# Mutations at the interface between a nanobody and an actinomycete antitoxin

The target is an antitoxin from Actinomycetes, or possibly one domain of it.

Target sequence: MTISASEARSRFFPLIQQVNDDHVPVRISSKGGDAILMSAEDYDSWQETIYLLRSPANARRLMEAVARDRAGTSEVVKTMDELESLAGDV

Starting nanobody sequence: QVQLVETGGGLVQAGGSLRLSCAASGSTFGIVLIGWFRQAPGKEREFVATIVWIEGNTYYADSVKGRFTISRDNGKNMVYLQMHSLKPEDTAIYYCAAVKLVLGRPPRLLYYWGQGTQVTVSS

Structure prediction before any mutation:
């Protein structure tokens, strides 16, 4: 969802509640550039996933799993525990 | 949706070089990895190389280490696979793929494929 900076300003507190309730980021457009409003919990979860993928072993395992996926879909559901299990197979 | 377009394939003699390009467009927010796979006739698709989107770390399959280099162009959403010392065994359709992290509980990983570009290495 994309909204203007003026609309975001007028709806700021409801937007905070909205992104925390539905876990869908909001893009805020302006002449000075665009910003993303998202819940802090979702941001933290995203950062944890990126951190795990900094490991060469984890990134390689993920890409090799992508190569073996022969289902008709491009979607794979991973929890943080499943990603940590890939990393922690030590 | 993420759209991936590969270019740069073709016919080359053994020992030669090629550079493949992958252009990513569309909803690219959340991409964490982009990489290359290949599929030779009658074989399963295999991983070739990947680059971590933000930090630029690279990883290679053992079969291509020292011969192939993956890189990206800052600010252009372009990823390259520079291939040197090509062998007939490198003959395959080369696919670009991207892995995107989608927020939620749990977070989800989606992957997208390009249409592929043919690389043929003649002996």
């Amino acid at each position: 969802m994309t909204i203007s900076a003026s609309e975001a300003r007028s709806r700021f507190f409801p937007l905070i509640q909205q992104v925390n309730d539905d876990h869908v980021p909001v893009r805020i457009s302006s002449k000075g550039g665009d910003a993303i409003l998202m819940s802090a919990e979702d941001y933290d979860s995203w950062q944890e996933t990126i951190y795990l993928l900094r490991s060469p072993a984890n990134a390689r395992r993920l890409m090799e799993a992508v190569a073996r996926d022969r289902a008709g879909t491009s979607e794979v559901v991973k929890t943080m525990d499943e990603l940590e299990s890939l990393a922690g197979d030590v | 949706q993420v759209q991936l377009v590969e270019t740069g394939g073709g016919l080359v003699q053994a020992g030669g070089s090629l550079r493949l390009s992958c252009a990513a467009s569309g909803s690219t927010f959340g991409i964490v990895l982009i990489g290359w796979f290949r599929q030779a006739p009658g074989k399963e698709r295999e991983f070739v190389a990947t680059i971590v989107w933000i930090e630029g770390n690279t990883y290679y399959a053992d079969s291509v280490k020292g011969r192939f280099t993956i890189s990206r162009d800052n600010g252009k959403n372009m990823v390259y696979l520079q291939m040197h010392s090509l062998k007939p065994e490198d003959t395959a359709i080369y696919y670009c793929a991207a892995v995107k992290l989608v927020l939620g509980r749990p977070p989800r990983l989606l992957y997208y494929w390009g249409q592929g570009t043919q690389v043929t290495v003649s002996s």

Numbering is sequential along each chain and follows no antibody scheme. The site on the target is largely helical, with a hydrophobic surface that includes Trp46, Leu53, Leu62, Met63 and Val66. It also takes in loop residues His23 and Pro25 and a strand from Val77 to Thr79.

All structures and binding outcomes are computed predictions, not measurements. Each mutant is built on and compared with the reference, the best design up to that point.

## CDR1, CDR2 and the flanks of CDR3

T28I/V52I is predicted to be neutral for binding. Binder position 28, in CDR1, has no stable target contact with either side chain, and position 52, in CDR2, only grazes target Leu53. Contacts shift elsewhere without evident benefit, and the starting design remains the reference.

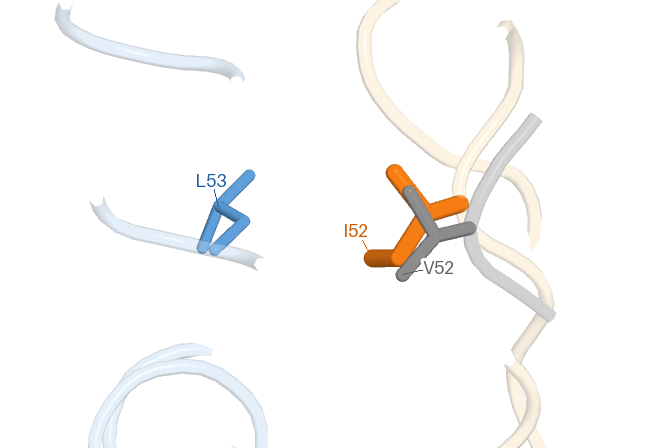
V52I beside target Leu53, with the old side chain gray, the new one orange and target residues blue. In every panel, a dashed line is a polar contact in that particular model; only those that persist from model to model count as bonds in the text.

L109I likely leaves complex formation unaffected. This CDR3 residue keeps target Leu83, exchanges Leu62 for Met80 and forms a backbone hydrogen bond with Lys78. The two aliphatic isomers appear to suit these hydrophobic neighbors equally, and leucine stays.

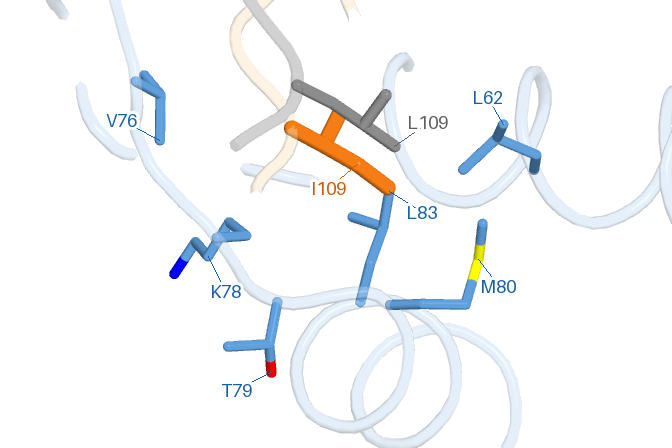
L109I among target Leu62, Lys78, Met80 and Leu83.

The complex bearing L101H/L110K is predicted to be tighter, and this mutant becomes the reference. Binder His101 retains the leucine's contacts with target Trp46 and Thr49 and adds hydrogen bonds to Ser45 and Thr49. Binder Lys110 forms a salt bridge with target Glu75, against which leucine only packs. Both mutations give polar target groups a polar partner, but neither can be credited alone.

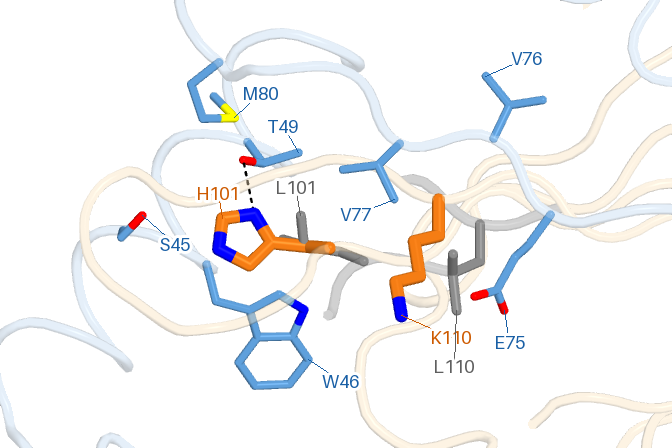
L101H/L110K with target Ser45, Trp46, Thr49 and Glu75.

With L109I on this new reference, predicted binding stays level. Isoleucine again trades target Leu62 for Met80 while keeping Leu83, and is not carried forward.

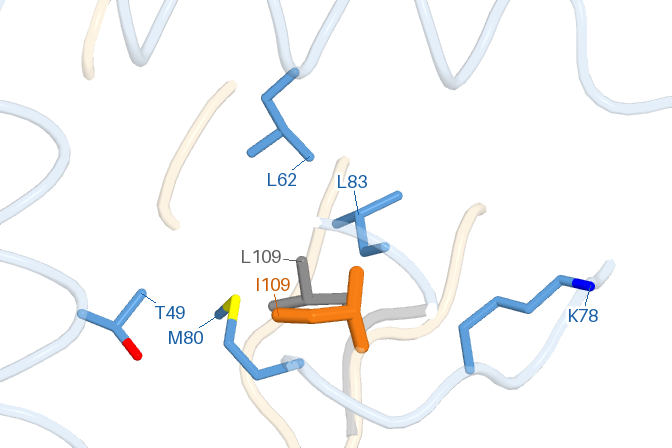
L109I near target Thr49, Leu62, Met80 and Leu83.

Y111F is expected to be neutral for binding. The CDR3 ring still lies against target Val66, Asp69 and Val76, and also reaches Leu62. The hydroxyl seems dispensable, though the reference keeps tyrosine.

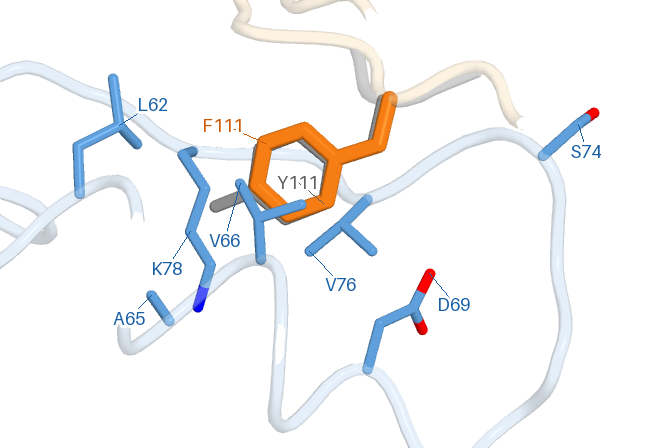
Y111F with target Leu62, Val66, Asp69 and Val76.

## Central CDR3 and the CDR2 edge

L103F is predicted to favor complex formation and is carried forward. Binder Leu103 touches target Pro25, Met38 and Asp42; phenylalanine keeps these and extends to His23 and Trp46. Its broad, flat face plausibly fits this ring-rich patch better than a branched chain does.

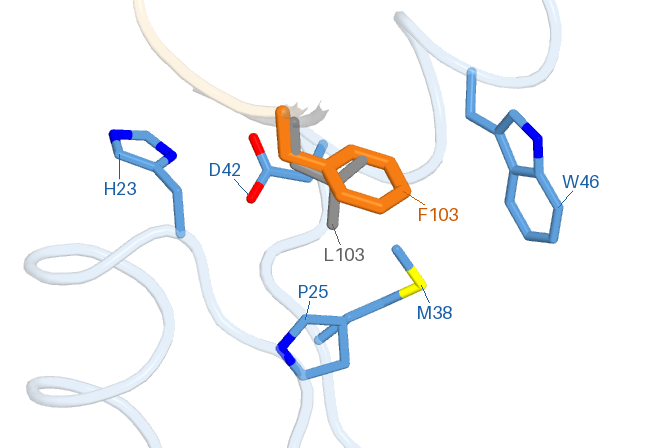
L103F against target His23, Pro25, Met38, Asp42 and Trp46.

The complex bearing F103G is likely no different from the reference, which keeps Phe103. Glycine gives up nearly all of the ring's packing, while the backbone of binder Gly104 gains a hydrogen bond to target Asp42 and binder Val32 reaches target Ile50. These gains may compensate, so packing at position 103 is not the whole explanation.

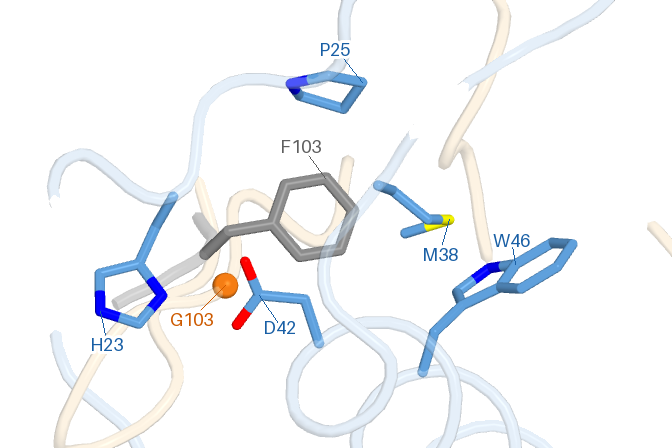
F103G with target His23, Pro25, Asp42 and Trp46.

Given N57Q, computed binding holds level and the reference stands. Binder Asn57, in CDR2, only brushes target Arg54, and the longer glutamine finds no lasting partner.

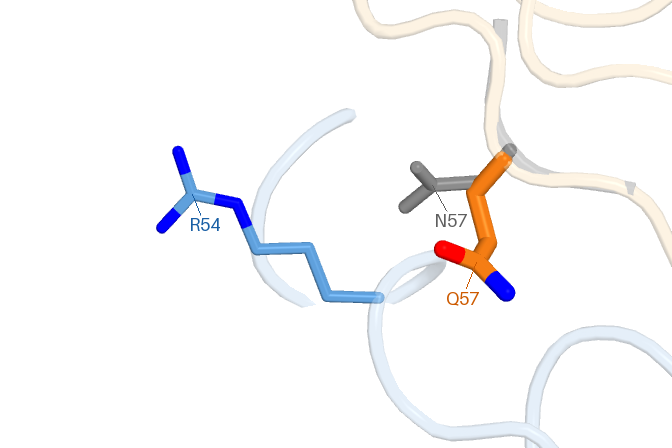
N57Q near target Arg54.

H101V is modelled as neutral for binding and is not adopted. Valine packs against target Trp46 and Thr49 but cannot make the histidine's hydrogen bonds. New bonds from the backbone of binder Gly30 and Ile31 to target Trp46 may offset the loss, and a polar side chain appears optional here.

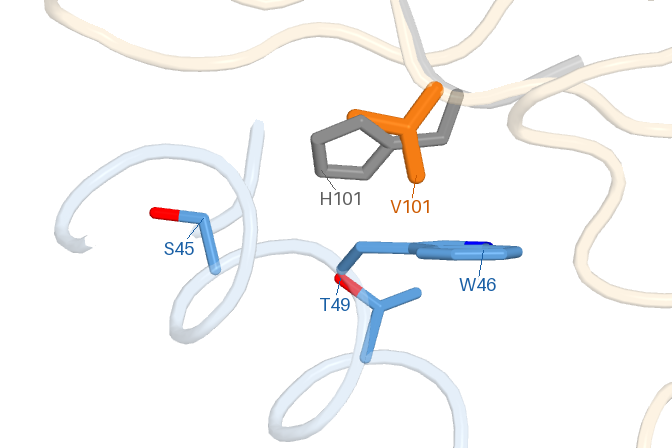
H101V beside target Ser45, Trp46 and Thr49.

E55Y likely has no effect on complex formation, so glutamate stays. Tyrosine forfeits the salt bridge from CDR2 to target Arg54 but preserves packing with Ile50 and Arg54. An aromatic ring beside arginine may serve about as well as the charge pair.

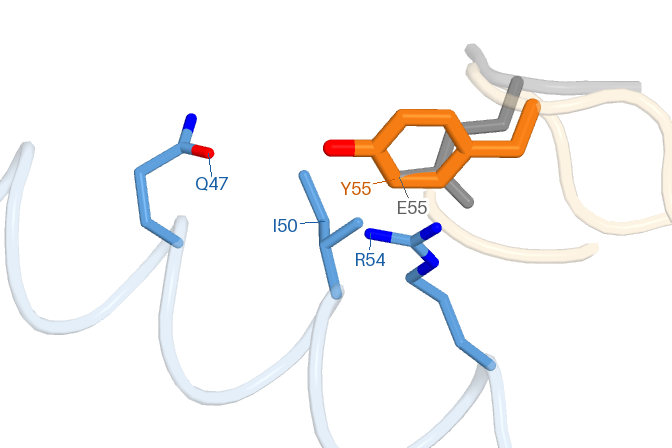
E55Y with target Gln47, Ile50 and Arg54.

## Loop contacts along the target's helices and strand

The complex bearing Y59R/L109F is predicted to be looser, and both mutations are discarded. Binder Arg59 loses the tyrosine's hydrogen bonds to the target backbone at Leu53 and Arg54, and brings positive charge close to target Arg60. Binder Phe109 leaves target Leu62 and meets Thr49, Thr79 and Met80. Lost bonds, repulsion or added bulk could each contribute.

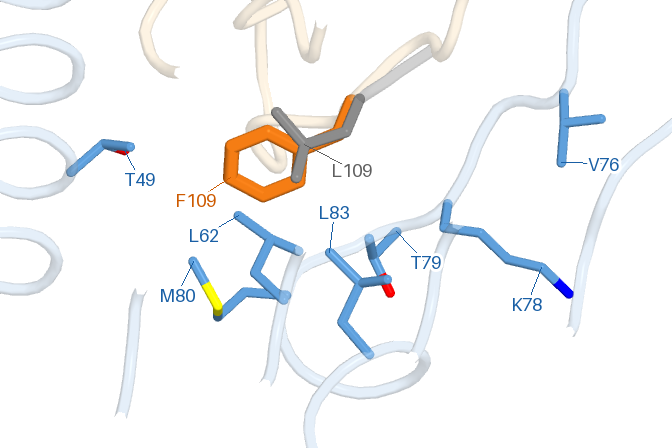
L109F among target Thr49, Leu62, Met80 and Leu83.

With G30S, predicted binding rises, and the mutant becomes the reference. Glycine at this CDR1 position scarcely reaches target Trp46, whereas serine rests against it, and binder His101 regains packing with target Thr49. A small side chain may fill space beside the indole or steady the loop.

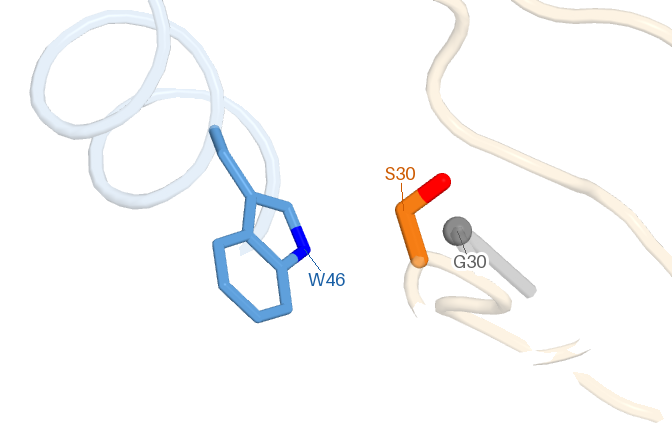
G30S beside target Trp46.

Y111H is predicted to neither help nor harm binding and is not kept. Histidine loses target Leu62 but hydrogen-bonds to Asp69 and the backbone of Thr73 and Ser74. Because polar groups must shed water to pair, the new bonds may only balance the lost packing.

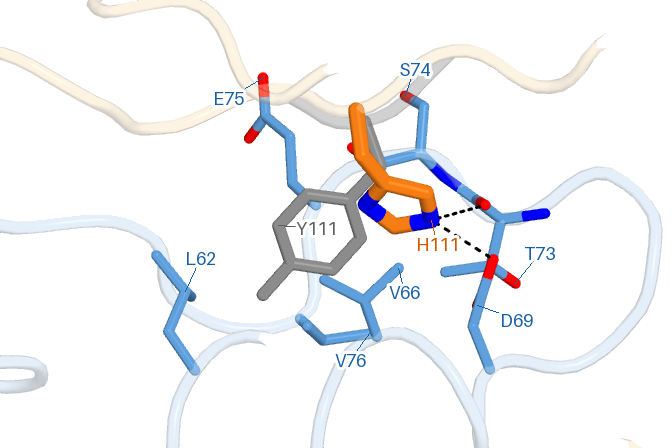
Y111H with target Leu62, Asp69, Thr73 and Ser74.

## CDR3 from position 101 to 109

G104I/R108K likely disfavors complex formation, and the reference stands. Binder Lys108 keeps target Val77 and adds Lys78 and Thr79, but binder Ile104 makes no stable contact, and its neighbors Phe103, Pro106 and Pro107 each lose some packing. Replacing a flexible glycine may distort the loop, although the mutations are not tested separately.

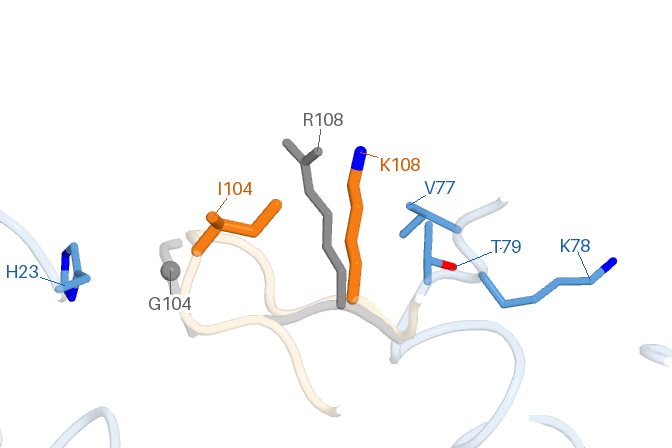
G104I/R108K with target His23, Val77, Lys78 and Thr79.

The complex bearing F103N is predicted to be far looser, so phenylalanine stays. Asparagine hydrogen-bonds to target Asp42 but abandons His23, Pro25, Met38 and Trp46, and binder Arg105 loses packing with target His23 and Glu41. Since glycine is tolerated in an earlier reference, the missing ring is an incomplete explanation; a polar amide may itself be costly in this partly hydrophobic patch.

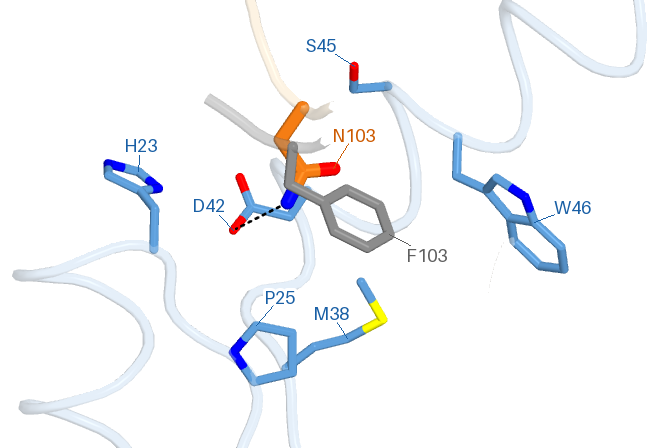
F103N with target His23, Pro25, Met38, Asp42 and Trp46.

Given L109W, computed binding drops, and leucine is retained. Tryptophan gains target Thr49, Thr79 and Met80 but loses Leu62, while binder His101 no longer packs against target Thr49. Isoleucine loses Leu62 without penalty, so excess bulk is the likelier cause.

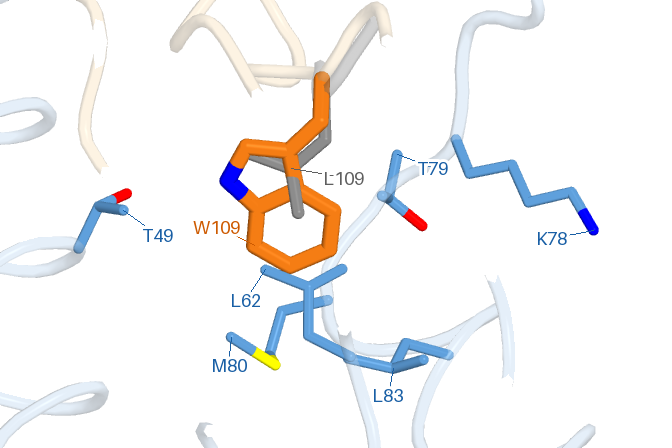
L109W among target Thr49, Leu62, Met80 and Leu83.

H101S/L109T is a predicted loss for binding and is set aside. Binder Ser101 keeps only target Trp46, while binder Thr109 bonds to the backbone of target Lys78 but gives up Leu62 and Leu83. Both side chains may be too short, and their shares of the loss are unresolved.

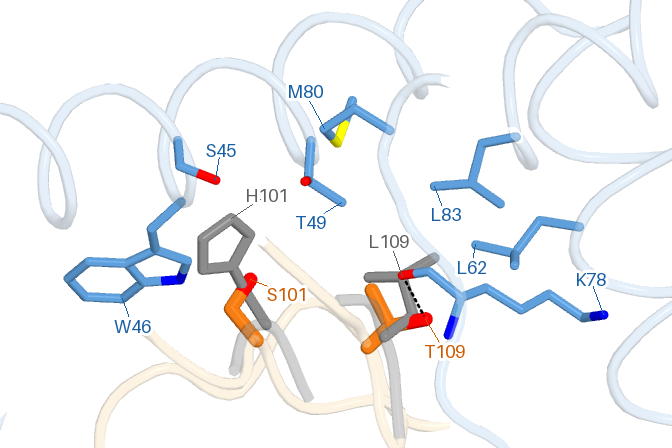
H101S/L109T with target Ser45, Trp46, Thr49, Lys78 and Leu83.

H101P/L109F is expected to strongly disfavor complex formation and is also discarded. Binder Pro101 lacks the hydrogen bonds to target Ser45 and Thr49, binder Phe109 loses target Leu62 and Lys78, and binder Arg105 loses packing with target His23 and Glu41. Valine manages without those bonds, so proline's backbone constraint, the bulk at 109, or both may be responsible.

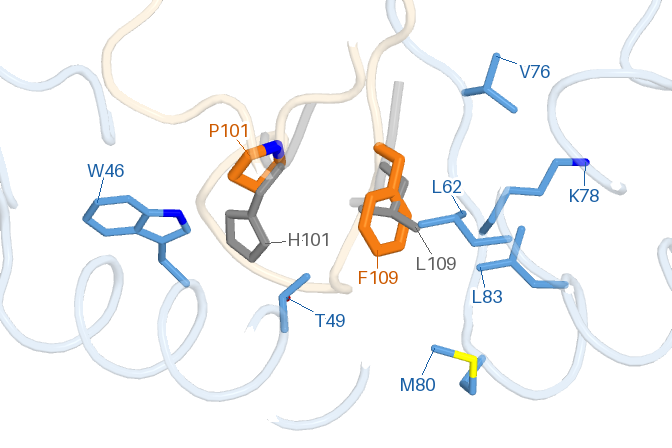
H101P/L109F with target Trp46, Thr49, Leu62 and Leu83.

## The whole interface

The best design is G30S/L101H/L103F/L110K, which is predicted to bind far better than the starting nanobody. Confidence in its modelled interface is moderate.

Final sequence: QVQLVETGGGLVQAGGSLRLSCAASGSTFSIVLIGWFRQAPGKEREFVATIVWIEGNTYYADSVKGRFTISRDNGKNMVYLQMHSLKPEDTAIYYCAAVKHVFGRPPRLKYYWGQGTQVTVSS

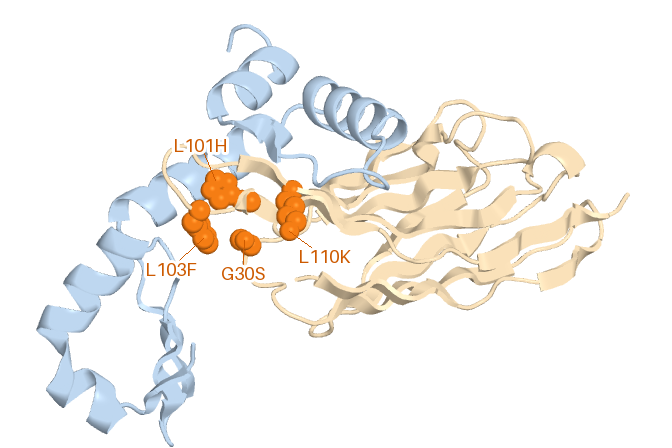
The final complex, with the target pale blue, the binder pale orange and the mutated side chains as orange spheres.

The predictions favor a binder that covers target Leu53, Leu62, Met63 and Val66 with hydrophobic residues, here Val32, Leu33 and framework Phe37, Phe47 and Trp113, none of which is varied. Around target Trp46, they favor serine over glycine at binder position 30 and phenylalanine over leucine at 103, where glycine is also tolerated. Binder His101 and Lys110 are favored as a pair, although valine serves at 101 and the salt bridge to target Glu75 is absent from the final model. Position 109 suits a medium aliphatic side chain, while 111 accepts tyrosine, phenylalanine or histidine.

The predictions argue against asparagine at binder position 103 and tryptophan at 109. Less certainly, because the evidence comes from double mutants, they discourage proline or serine at 101, phenylalanine or threonine at 109, G104I/R108K, and a positive charge at 59 facing target Arg60.